Student: The target is a ubiquitin-like domain-containing protein from a marine sediment metagenome: MAGQPMKVTVDSNMSIYGVFQPPIDIELQEPENTLRGLLKGLSDLCKSVDFISRGEIGSDIQKVLVNDEESYSLDNALHDGDKVTVVVEMAPLGGG

The starting antibody Fv, numbered sequentially along each chain, is: VH: EVQLVESGGGLVQPGGSLRLSCAASGFTSIINPMHWVRQAPGKGLEWVGLIIRFLGKPIYDPKFQDRATISADNSKNTAYLQMNSLRAEDTAVYYCAREDRYYFDYWGQGTLVTVSS VL: DIQMTQSPSSLSASVGDRVTITCRASRDINNFLNWYQQKPGKAPKVLIYYADNLEEGVPSRFSGSGSGTDYTLTISSLQPEDFATYYCLQNDDFLATFGQGTKVEIK

Backbone model:
């Protein structure tokens, strides 16, 4: 039984020209309508950034906001229309 | 458990089109990119492109850019490959494959497209 | 676009032989290099991922090595079931590129 598709707006200081230019709506589905699912998707999209590893927020994440409040609750459900901001630690040589 | 099943192959005339489906089951994720790979008889594997399903964004090998369209219907957990202006050299088994960050961890069994007069 | 040069294109070897297959990328691919085995009529099956990690269930006679642009698959003691074609694949960034393949025949 597939869950309802839902859209979350993602904003970030990380972008990939022509592919991922936030703010942008993404689609998520249960059970991956969570911060964990979102970060896994970003990790697969940008392999040079550690968004999530070993079950925890990755070392390259400066902060995460859900609806403008810091949140690190990886498995709580996100809802249609939620806004998630992912701020990536930008290094001069290897940042996003 | 995890399965990818391609369909839509068959005999096509030169100049025609193909539209292949890759139905996924046994996993819930649209997070993993889905790839199309083909193999002409007796030849090697050739990457065609992928779809980043949670963005709705396809990416192609440049040699197919002008005549291939990769799309997905996430509610059906299905990816699609359409190719137009087919020629004999497009005769191949077409595979879909799921990527999990490091490698293609699941492959379909392929669907044969034969382009012949 | 990344070019992958795989060699040799084919080889014949006896059971028990050590077999080495190489792939060279046109640029550093950051260890995003995989080795696949394909038997006739079957989909490819991963053996080694991320340069040197052995996939679960794959016999330990298979190993991968290398970094940067040069990567190697080794079969330490060839077995009759290893008759197959082997492919390297790079998947650094979005684009993927296969090597041309190496057909391994058992004498």
């Amino acid at each position: 039984m597939a869950g309802q598709p839902m859209k979350v707006t993602v904003d970030s200081n990380m972008s990939i020209y022509g592919v991922f230019q936030p703010p942008i709506d993404i689609e998520l589905q249960e059970p991956e309508n969570t911060l964990r699912g979102l970060l896994k998707g970003l990790s697969d999209l940008c392999k040079s950034v550690d968004f999530i590893s070993r079950g925890e927020i990755g070392s390259d994440i400066q902060k995460v906001l859900v609806n403008d409040e810091e949140s690190y609750s990886l498995d709580n459900a996100l809802h249609d229309g939620d806004k998630v901001t992912v701020v990536v630690e930008m290094a001069p040589l290897g940042g996003g | 458990e995890v399965q990818l099943v391609e369909s839509g192959g068959g005999l096509v005339q030169p100049g025609g089109s193909l539209r292949l489906s890759c139905a996924a089951s046994g996993f819930t994720s649209i997070i993993n990119p889905m790839h199309w790979v083909r193999q002409a008889p007796g030849k090697g594997l050739e990457w065609v492109g992928l779809i980043i399903r949670f963005l709705g964004k396809p990416i192609y090998d440049p040699k197919f850019q002008d005549r291939a369209t990769i799309s997905a219907d996430n509610s059906k957990n299905t990816a699609y490959l359409q190719m137009n202006s087919l020629r004999a050299e497009d005769t191949a088994v077409y595979y879909c494959a799921r990527e999990d960050r490091y490698y293609f961890d699941y492959w379909g069994q392929g669907t044969l497209v034969t382009v012949s007069s | 676009d990344i070019q992958m040069t795989q060699s040799p294109s084919s080889l014949s070897a006896s059971v028990g032989d050590r077999v080495t297959i190489t792939c060279r990328a046109s640029r550093d691919i950051n260890n995003f290099l995989n080795w696949y085995q394909q038997k006739p009529g079957k989909a490819p099956k991963v053996l080694i991922y991320y340069a040197d990690n052995l996939e679960e269930g794959v016999p330990s006679r298979f190993s991968g090595s290398g970094s940067g642009t040069d990567y190697t698959l080794t079969i330490s003691s060839l077995q009759p079931e290893d008759f197959a074609t082997y492919y390297c694949l790079q998947n650094d960034d979005f684009l993927a590129t296969f090597g041309q393949g190496t057909k391994v025949e058992i004498k």

Tutor: Every structure and binding effect here is a computed prediction, not an experimental measurement.

Student: VH L55, in CDR-H2, rests against target L45. Is L55→I expected to raise or lower affinity?

Tutor: Neither, so the starting design remains the current lead. Isoleucine meets target V19 and I26 instead, apparently trading one hydrophobic contact for others.

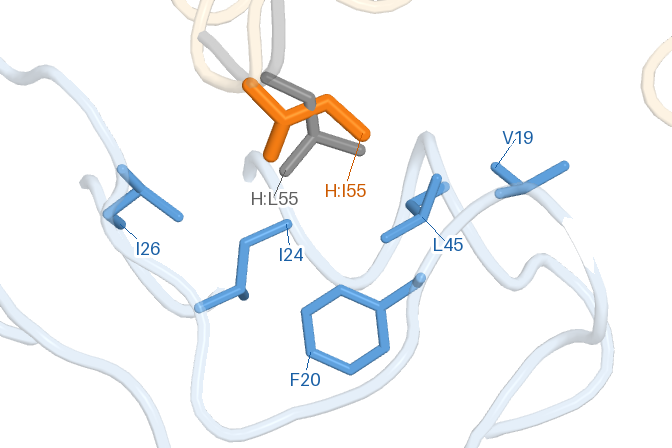
VH L55→I near target V19, I26 and L45, with the old side chain gray, the new one orange and target residues blue. These views use one predicted model apiece and draw its polar contacts as dashes; only those that persist from model to model count as bonds in the text.

Student: VH S29 hydrogen-bonds to target E32, VH N32 grazes target K40 and D44, VH I52 touches target L45, and VH K57 bonds to target G18's backbone. What would S29→P + N32→S + I52→Y + K57→S do?

Tutor: Probably weaken engagement greatly. No reliable complex emerges, and no single mutation can be blamed.

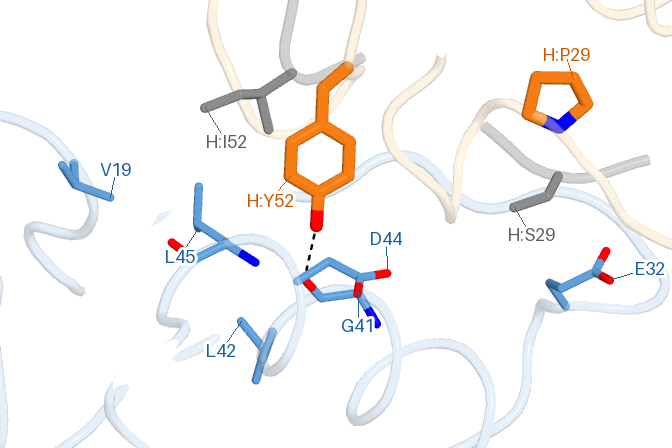
VH I52→Y and S29→P with target E32 and L45.

Student: VL D93, in CDR-L3, just brushes target K47. Should we expect D93→W to improve the binder?

Tutor: No, expect a decline. Tryptophan reaches target I16, but perhaps that fails to offset its bulk or the loss of an acid near K47.

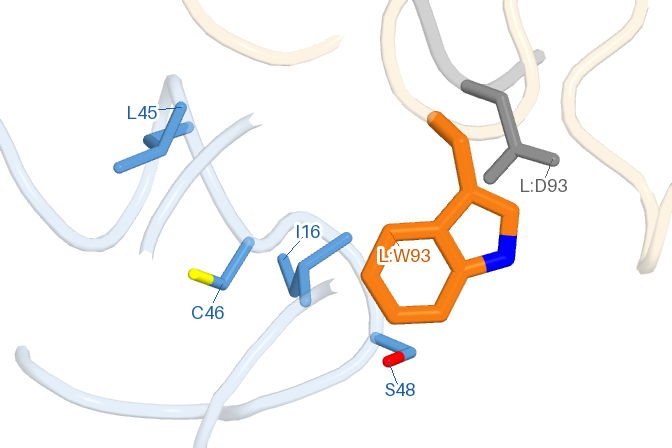
VL D93→W beside target I16 and L45.

Student: VH I30, in CDR-H1, lies against target E27 and Q29. Is weaker binding predicted with I30→D?

Tutor: Yes, far weaker binding is predicted, with no dependable placement. A carboxylate may be repelled by target E27 and nearby E32.

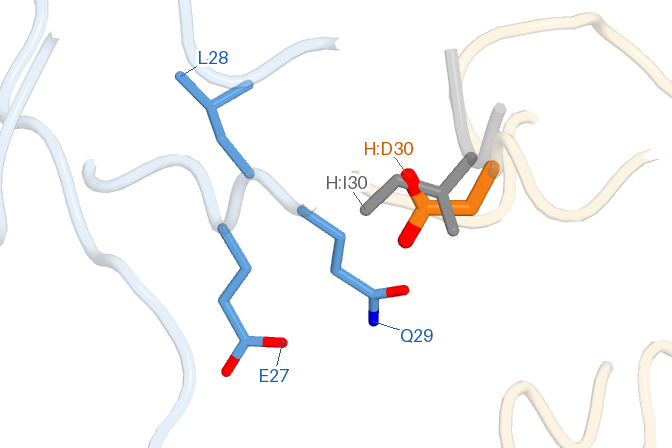
VH I30→D near target E27 and Q29.

Student: Take VH S29→F + F54→L + L55→I + D100→E. S29 bonds to target E32, F54 covers target I26 and G41, L55 meets target L45, and D100 pairs with target K40. Gain, loss or neutral?

Tutor: A large predicted loss, leaving the binding mode uncertain. L55→I was tolerated alone, so suspicion falls on the others or the combination.

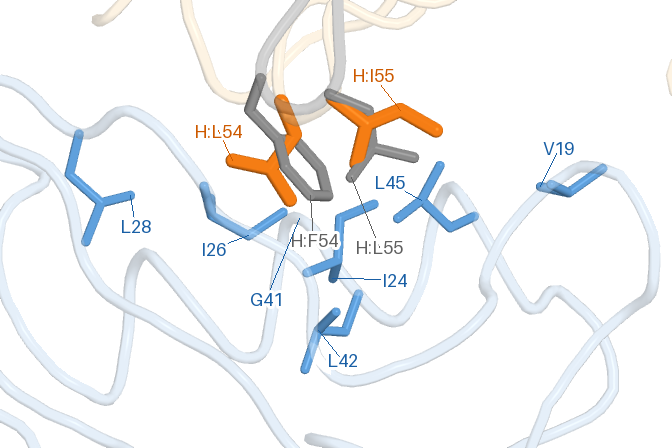
VH F54→L and L55→I with target I26, G41 and L45.

Student: Does VH L55→V, shortening the side chain that touches target L45, enhance predicted affinity?

Tutor: No, predicted affinity is greatly diminished, and the complex cannot be placed with confidence. Valine may lack the reach of leucine and isoleucine.

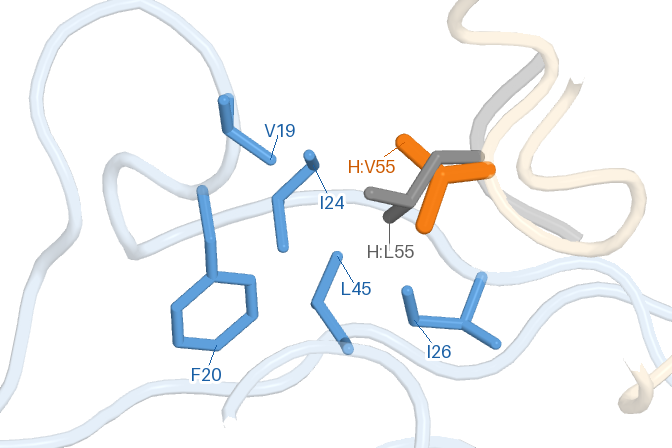
VH L55→V near target V19, I26 and L45.

Student: VH S29 bonds to target E32, VL F32 and N91 contact target K47, and VL F94 covers target I16, V19 and L45. Is VH S29→T + VL F32→L + VL N91→H + VL F94→L expected to help or hurt?

Tutor: It is expected to hurt badly, with no trustworthy arrangement. Removing two aromatic rings could thin the packing, though neither change is isolated.

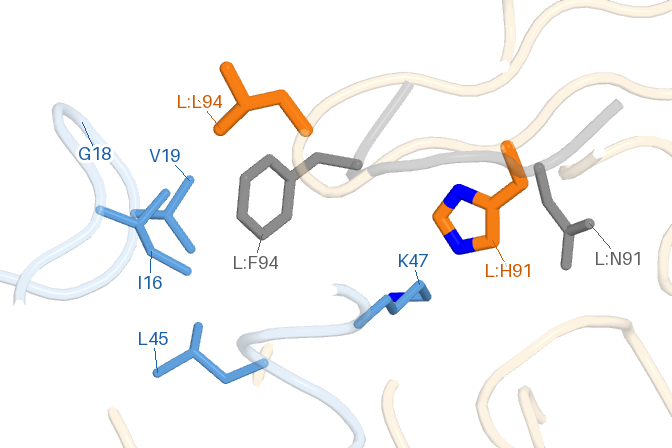
VL F94→L and N91→H with target I16, V19, L45 and K47.

Student: Predict the consequence of VL D93→E, at that glancing contact with target K47.

Tutor: Probably no change in engagement, so the current lead stands. Glutamate keeps the charge but makes no lasting contact, suggesting a peripheral position.

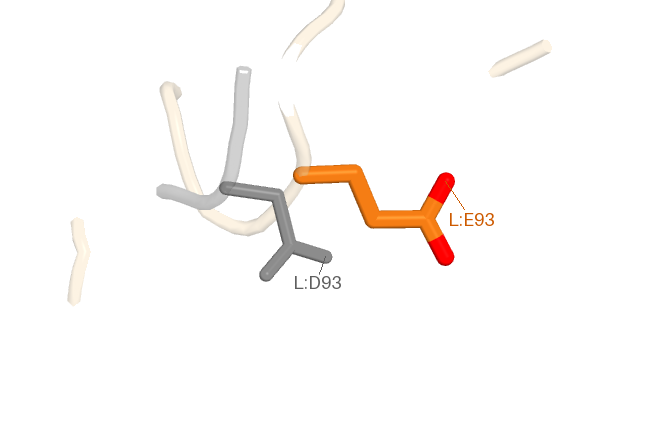
VL D93→E, with no target residue close enough to draw.

Student: If VH S29→P alone replaced the hydrogen-bond donor to target E32, should the binder improve?

Tutor: Yes, improvement is expected, and this candidate becomes the current lead. Proline nestles against target E32, while VH F27, I30 and S75 gain contacts with target E32, L28 and P5, respectively. Its ring may hold CDR-H1 in a favorable shape. The earlier combination containing it probably suffered from its other mutations.

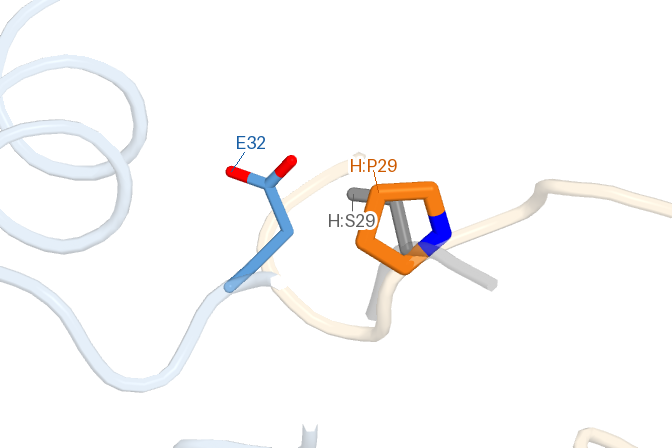
VH S29→P beside target E32.

Student: VH I31 touches target E32, G37, K40 and G41, and VH E99 forms a salt bridge with target K47. VH I52 and K57 contact target L45 and G18. Is the I31→Y + I52→P + K57→R + E99→D candidate predicted to bind less well?

Tutor: Yes, much weaker binding is predicted, without a credible pose. Tyrosine might crowd the target helix, or proline distort CDR-H2, but the causes cannot be separated.

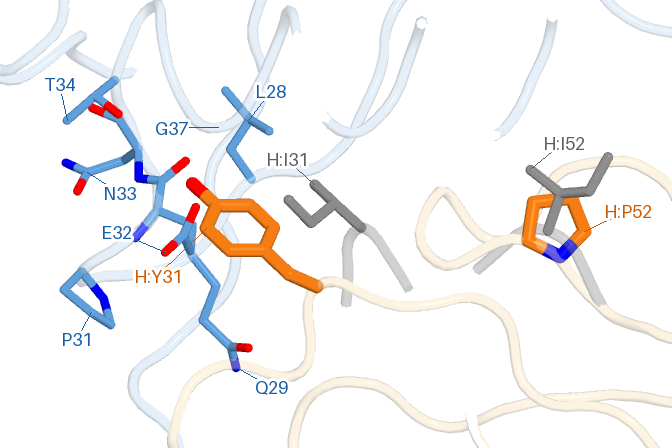
VH I31→Y and I52→P, overlaid on the earlier design's pose, near target E32 and G37.

Student: How would you label VH I31→L alone, at that same contact with target E32, G37, K40 and G41?

Tutor: A predicted loss. Leucine keeps E32 and G37 but loses K40 and G41, although VH L55 picks up target I26. With size unchanged, branching probably matters.

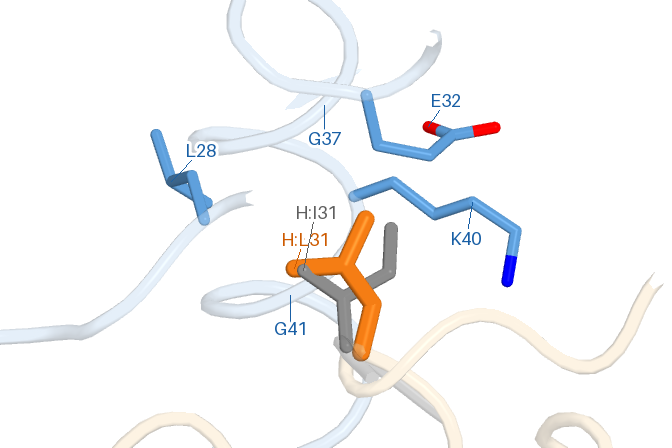
VH I31→L with target E32, G37, K40 and G41.

Student: VH F54 lies on target I26 and G41 and shares a backbone hydrogen bond with target E27. Does F54→M enhance predicted affinity?

Tutor: No, predicted affinity is comparable, and it is not kept. Methionine preserves those contacts and adds target L42 and L45. A flexible hydrophobic chain can apparently replace the ring.

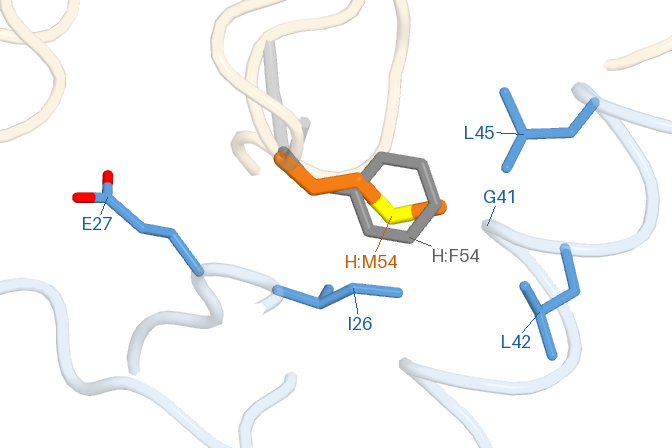
VH F54→M with target I26, E27, G41, L42 and L45.

Student: VH F54 holds target I26 and G41, VH L55 now touches target V19, F20 and L45, VH E99 pairs with target K47, and VL D52 has no stable contact. Is VH F54→L + VH L55→V + VH E99→Q + VL D52→N expected to raise or lower affinity?

Tutor: Neither, so the current lead stays. VH L54 keeps the old contacts, V55 only skims the target, and Q99 bonds to target D44's backbone. VH R101 and VL F32 add contacts around target K47 to V49, perhaps compensating. Valine's earlier cost evidently depends on context.

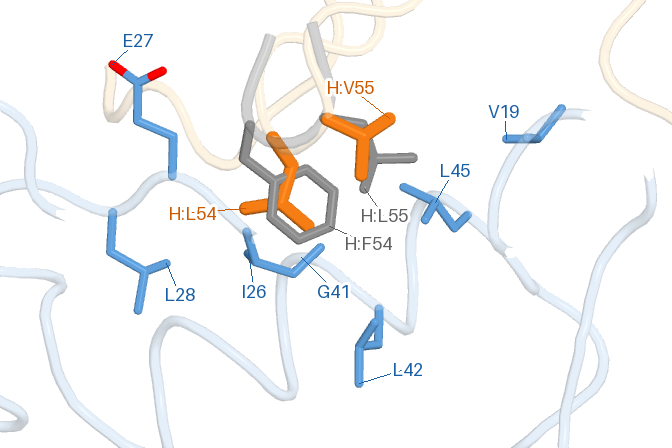
VH F54→L and L55→V with target V19, I26, G41 and L45.

Student: What follows from VH I31→F, where isoleucine touches target E32, K40 and the glycines G37 and G41?

Tutor: Probably far weaker engagement, with no well-defined complex. Glycines let a side chain approach the helix closely, and a ring may be too large for that fit.

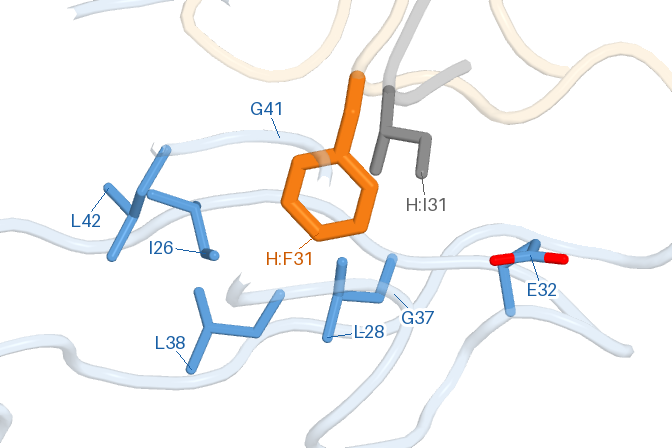
VH I31→F, overlaid on the earlier design's pose, near target G37, L38 and G41.

Student: VH P33 touches target D44, VH F54 target I26 and G41, and VL F32 target K47, while VH I59 grazes target V19. Should VH P33→R + VH F54→P + VH I59→L + VL F32→L improve things?

Tutor: No, expect a steep decline and an unresolved pose. Proline lacks an amide hydrogen and could disrupt the backbone pairing with target E27, though any of these mutations may contribute.

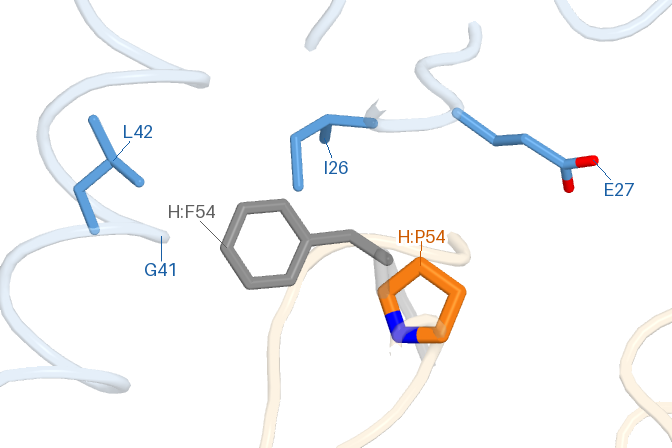
VH F54→P with target I26, E27 and G41.

Student: Is VH P29→K + I31→Y + L55→P + I59→R expected to weaken binding? P29 and I31 meet target E32, L55 covers target V19, F20 and L45, and I59 brushes V19.

Tutor: Yes, far weaker binding is expected, with no convincing placement. It removes the helpful proline and puts another ring at VH 31, both plausible causes.

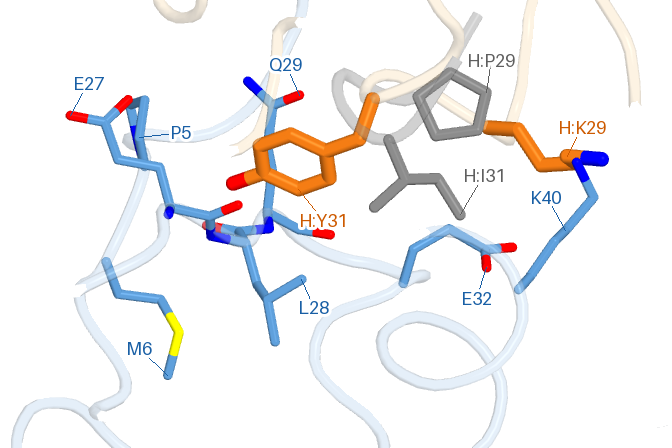
VH I31→Y and P29→K, overlaid on the earlier design's pose, near target Q29 and E32.

Student: VH I31 sits on the target helix, and VH I52, VH L55 and VL F94 share target L45. Is VH I31→T + VH I52→F + VH L55→H + VL F94→Y a gain, a loss or neutral?

Tutor: A large predicted loss. VH F52 retains L45, but VH T31 touches only target G41, VH H55 only target I24, and VL Y94 only target V19. Sparser, more polar packing is the likely reason.

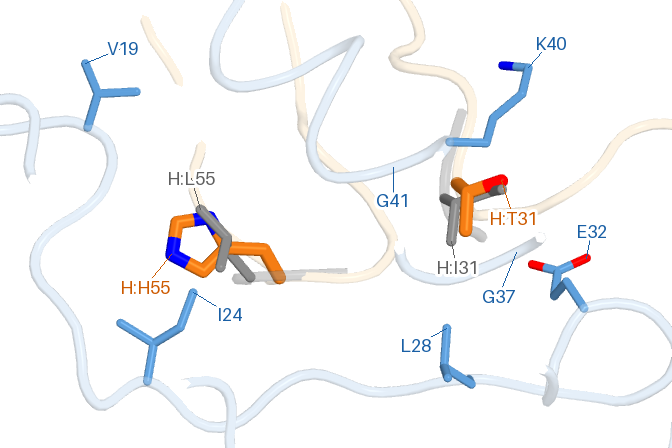
VH I31→T and L55→H with target V19, I24 and G41.

Student: VH I30 touches target E27, L28 and Q29, VH P33 target D44, and VL F32 target K47, while VL N30 has no lasting contact. Does VH I30→T + VH P33→K + VL N30→S + VL F32→Y enhance predicted affinity?

Tutor: Yes, predicted affinity is enhanced, making this the current lead. VH T30 shifts to target E32 and G37, and VL Y32 keeps K47. VH K33 hydrogen-bonds to target D44's backbone, and its charge may suit that acid despite K47 nearby. VH I31 loses target G37 and K40, suggesting the loop resettles. No single mutation can take the credit.

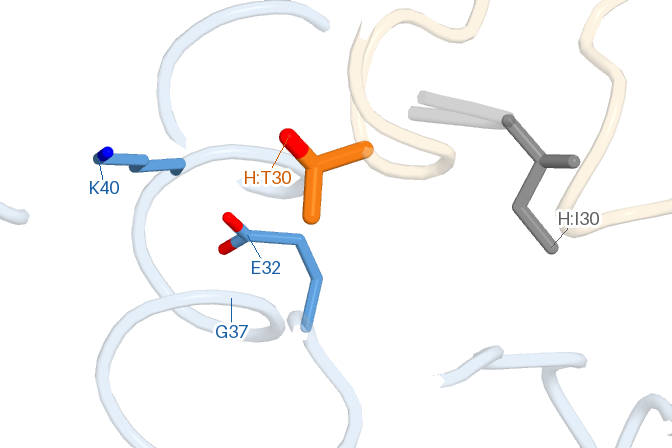
VH I30→T, with the old binder overlaid on the new pose, near target E32, G37 and K40.

Student: Which design is best overall?

Tutor: That one, carrying VH S29→P + VH I30→T + VH P33→K + VL N30→S + VL F32→Y. It has a confidently modelled interface and is predicted to bind far better than the start: VH: EVQLVESGGGLVQPGGSLRLSCAASGFTPTINKMHWVRQAPGKGLEWVGLIIRFLGKPIYDPKFQDRATISADNSKNTAYLQMNSLRAEDTAVYYCAREDRYYFDYWGQGTLVTVSS VL: DIQMTQSPSSLSASVGDRVTITCRASRDISNYLNWYQQKPGKAPKVLIYYADNLEEGVPSRFSGSGSGTDYTLTISSLQPEDFATYYCLQNDDFLATFGQGTKVEIK

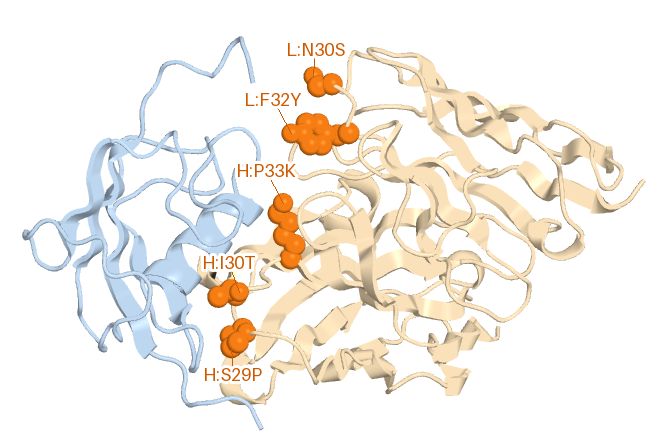
The final complex, with the target pale blue, the binder pale orange and side chains that differ from the start as orange spheres.

Student: What does this target want from a binder?

Tutor: The predictions favor hydrophobic side chains at VH 52, 54 and 55 and VL 94, covering target I16, V19, I26 and L45. Phenylalanine or methionine suits VH 54, with its backbone bond to target E27 preserved, and leucine or isoleucine is safest at VH 55.

Near target E32, they favor proline at VH 29 and an uncharged residue at VH 30. Around target S43, D44 and K47, the best design uses hydrogen bonds from VH K33 and R101, a salt bridge from the apparently replaceable VH E99, and an aromatic ring at VL 32.

They disfavor aspartate at VH 30, leucine or a ring in place of VH I31, tryptophan at VL 93, and polar substitutions that thin the hydrophobic patch.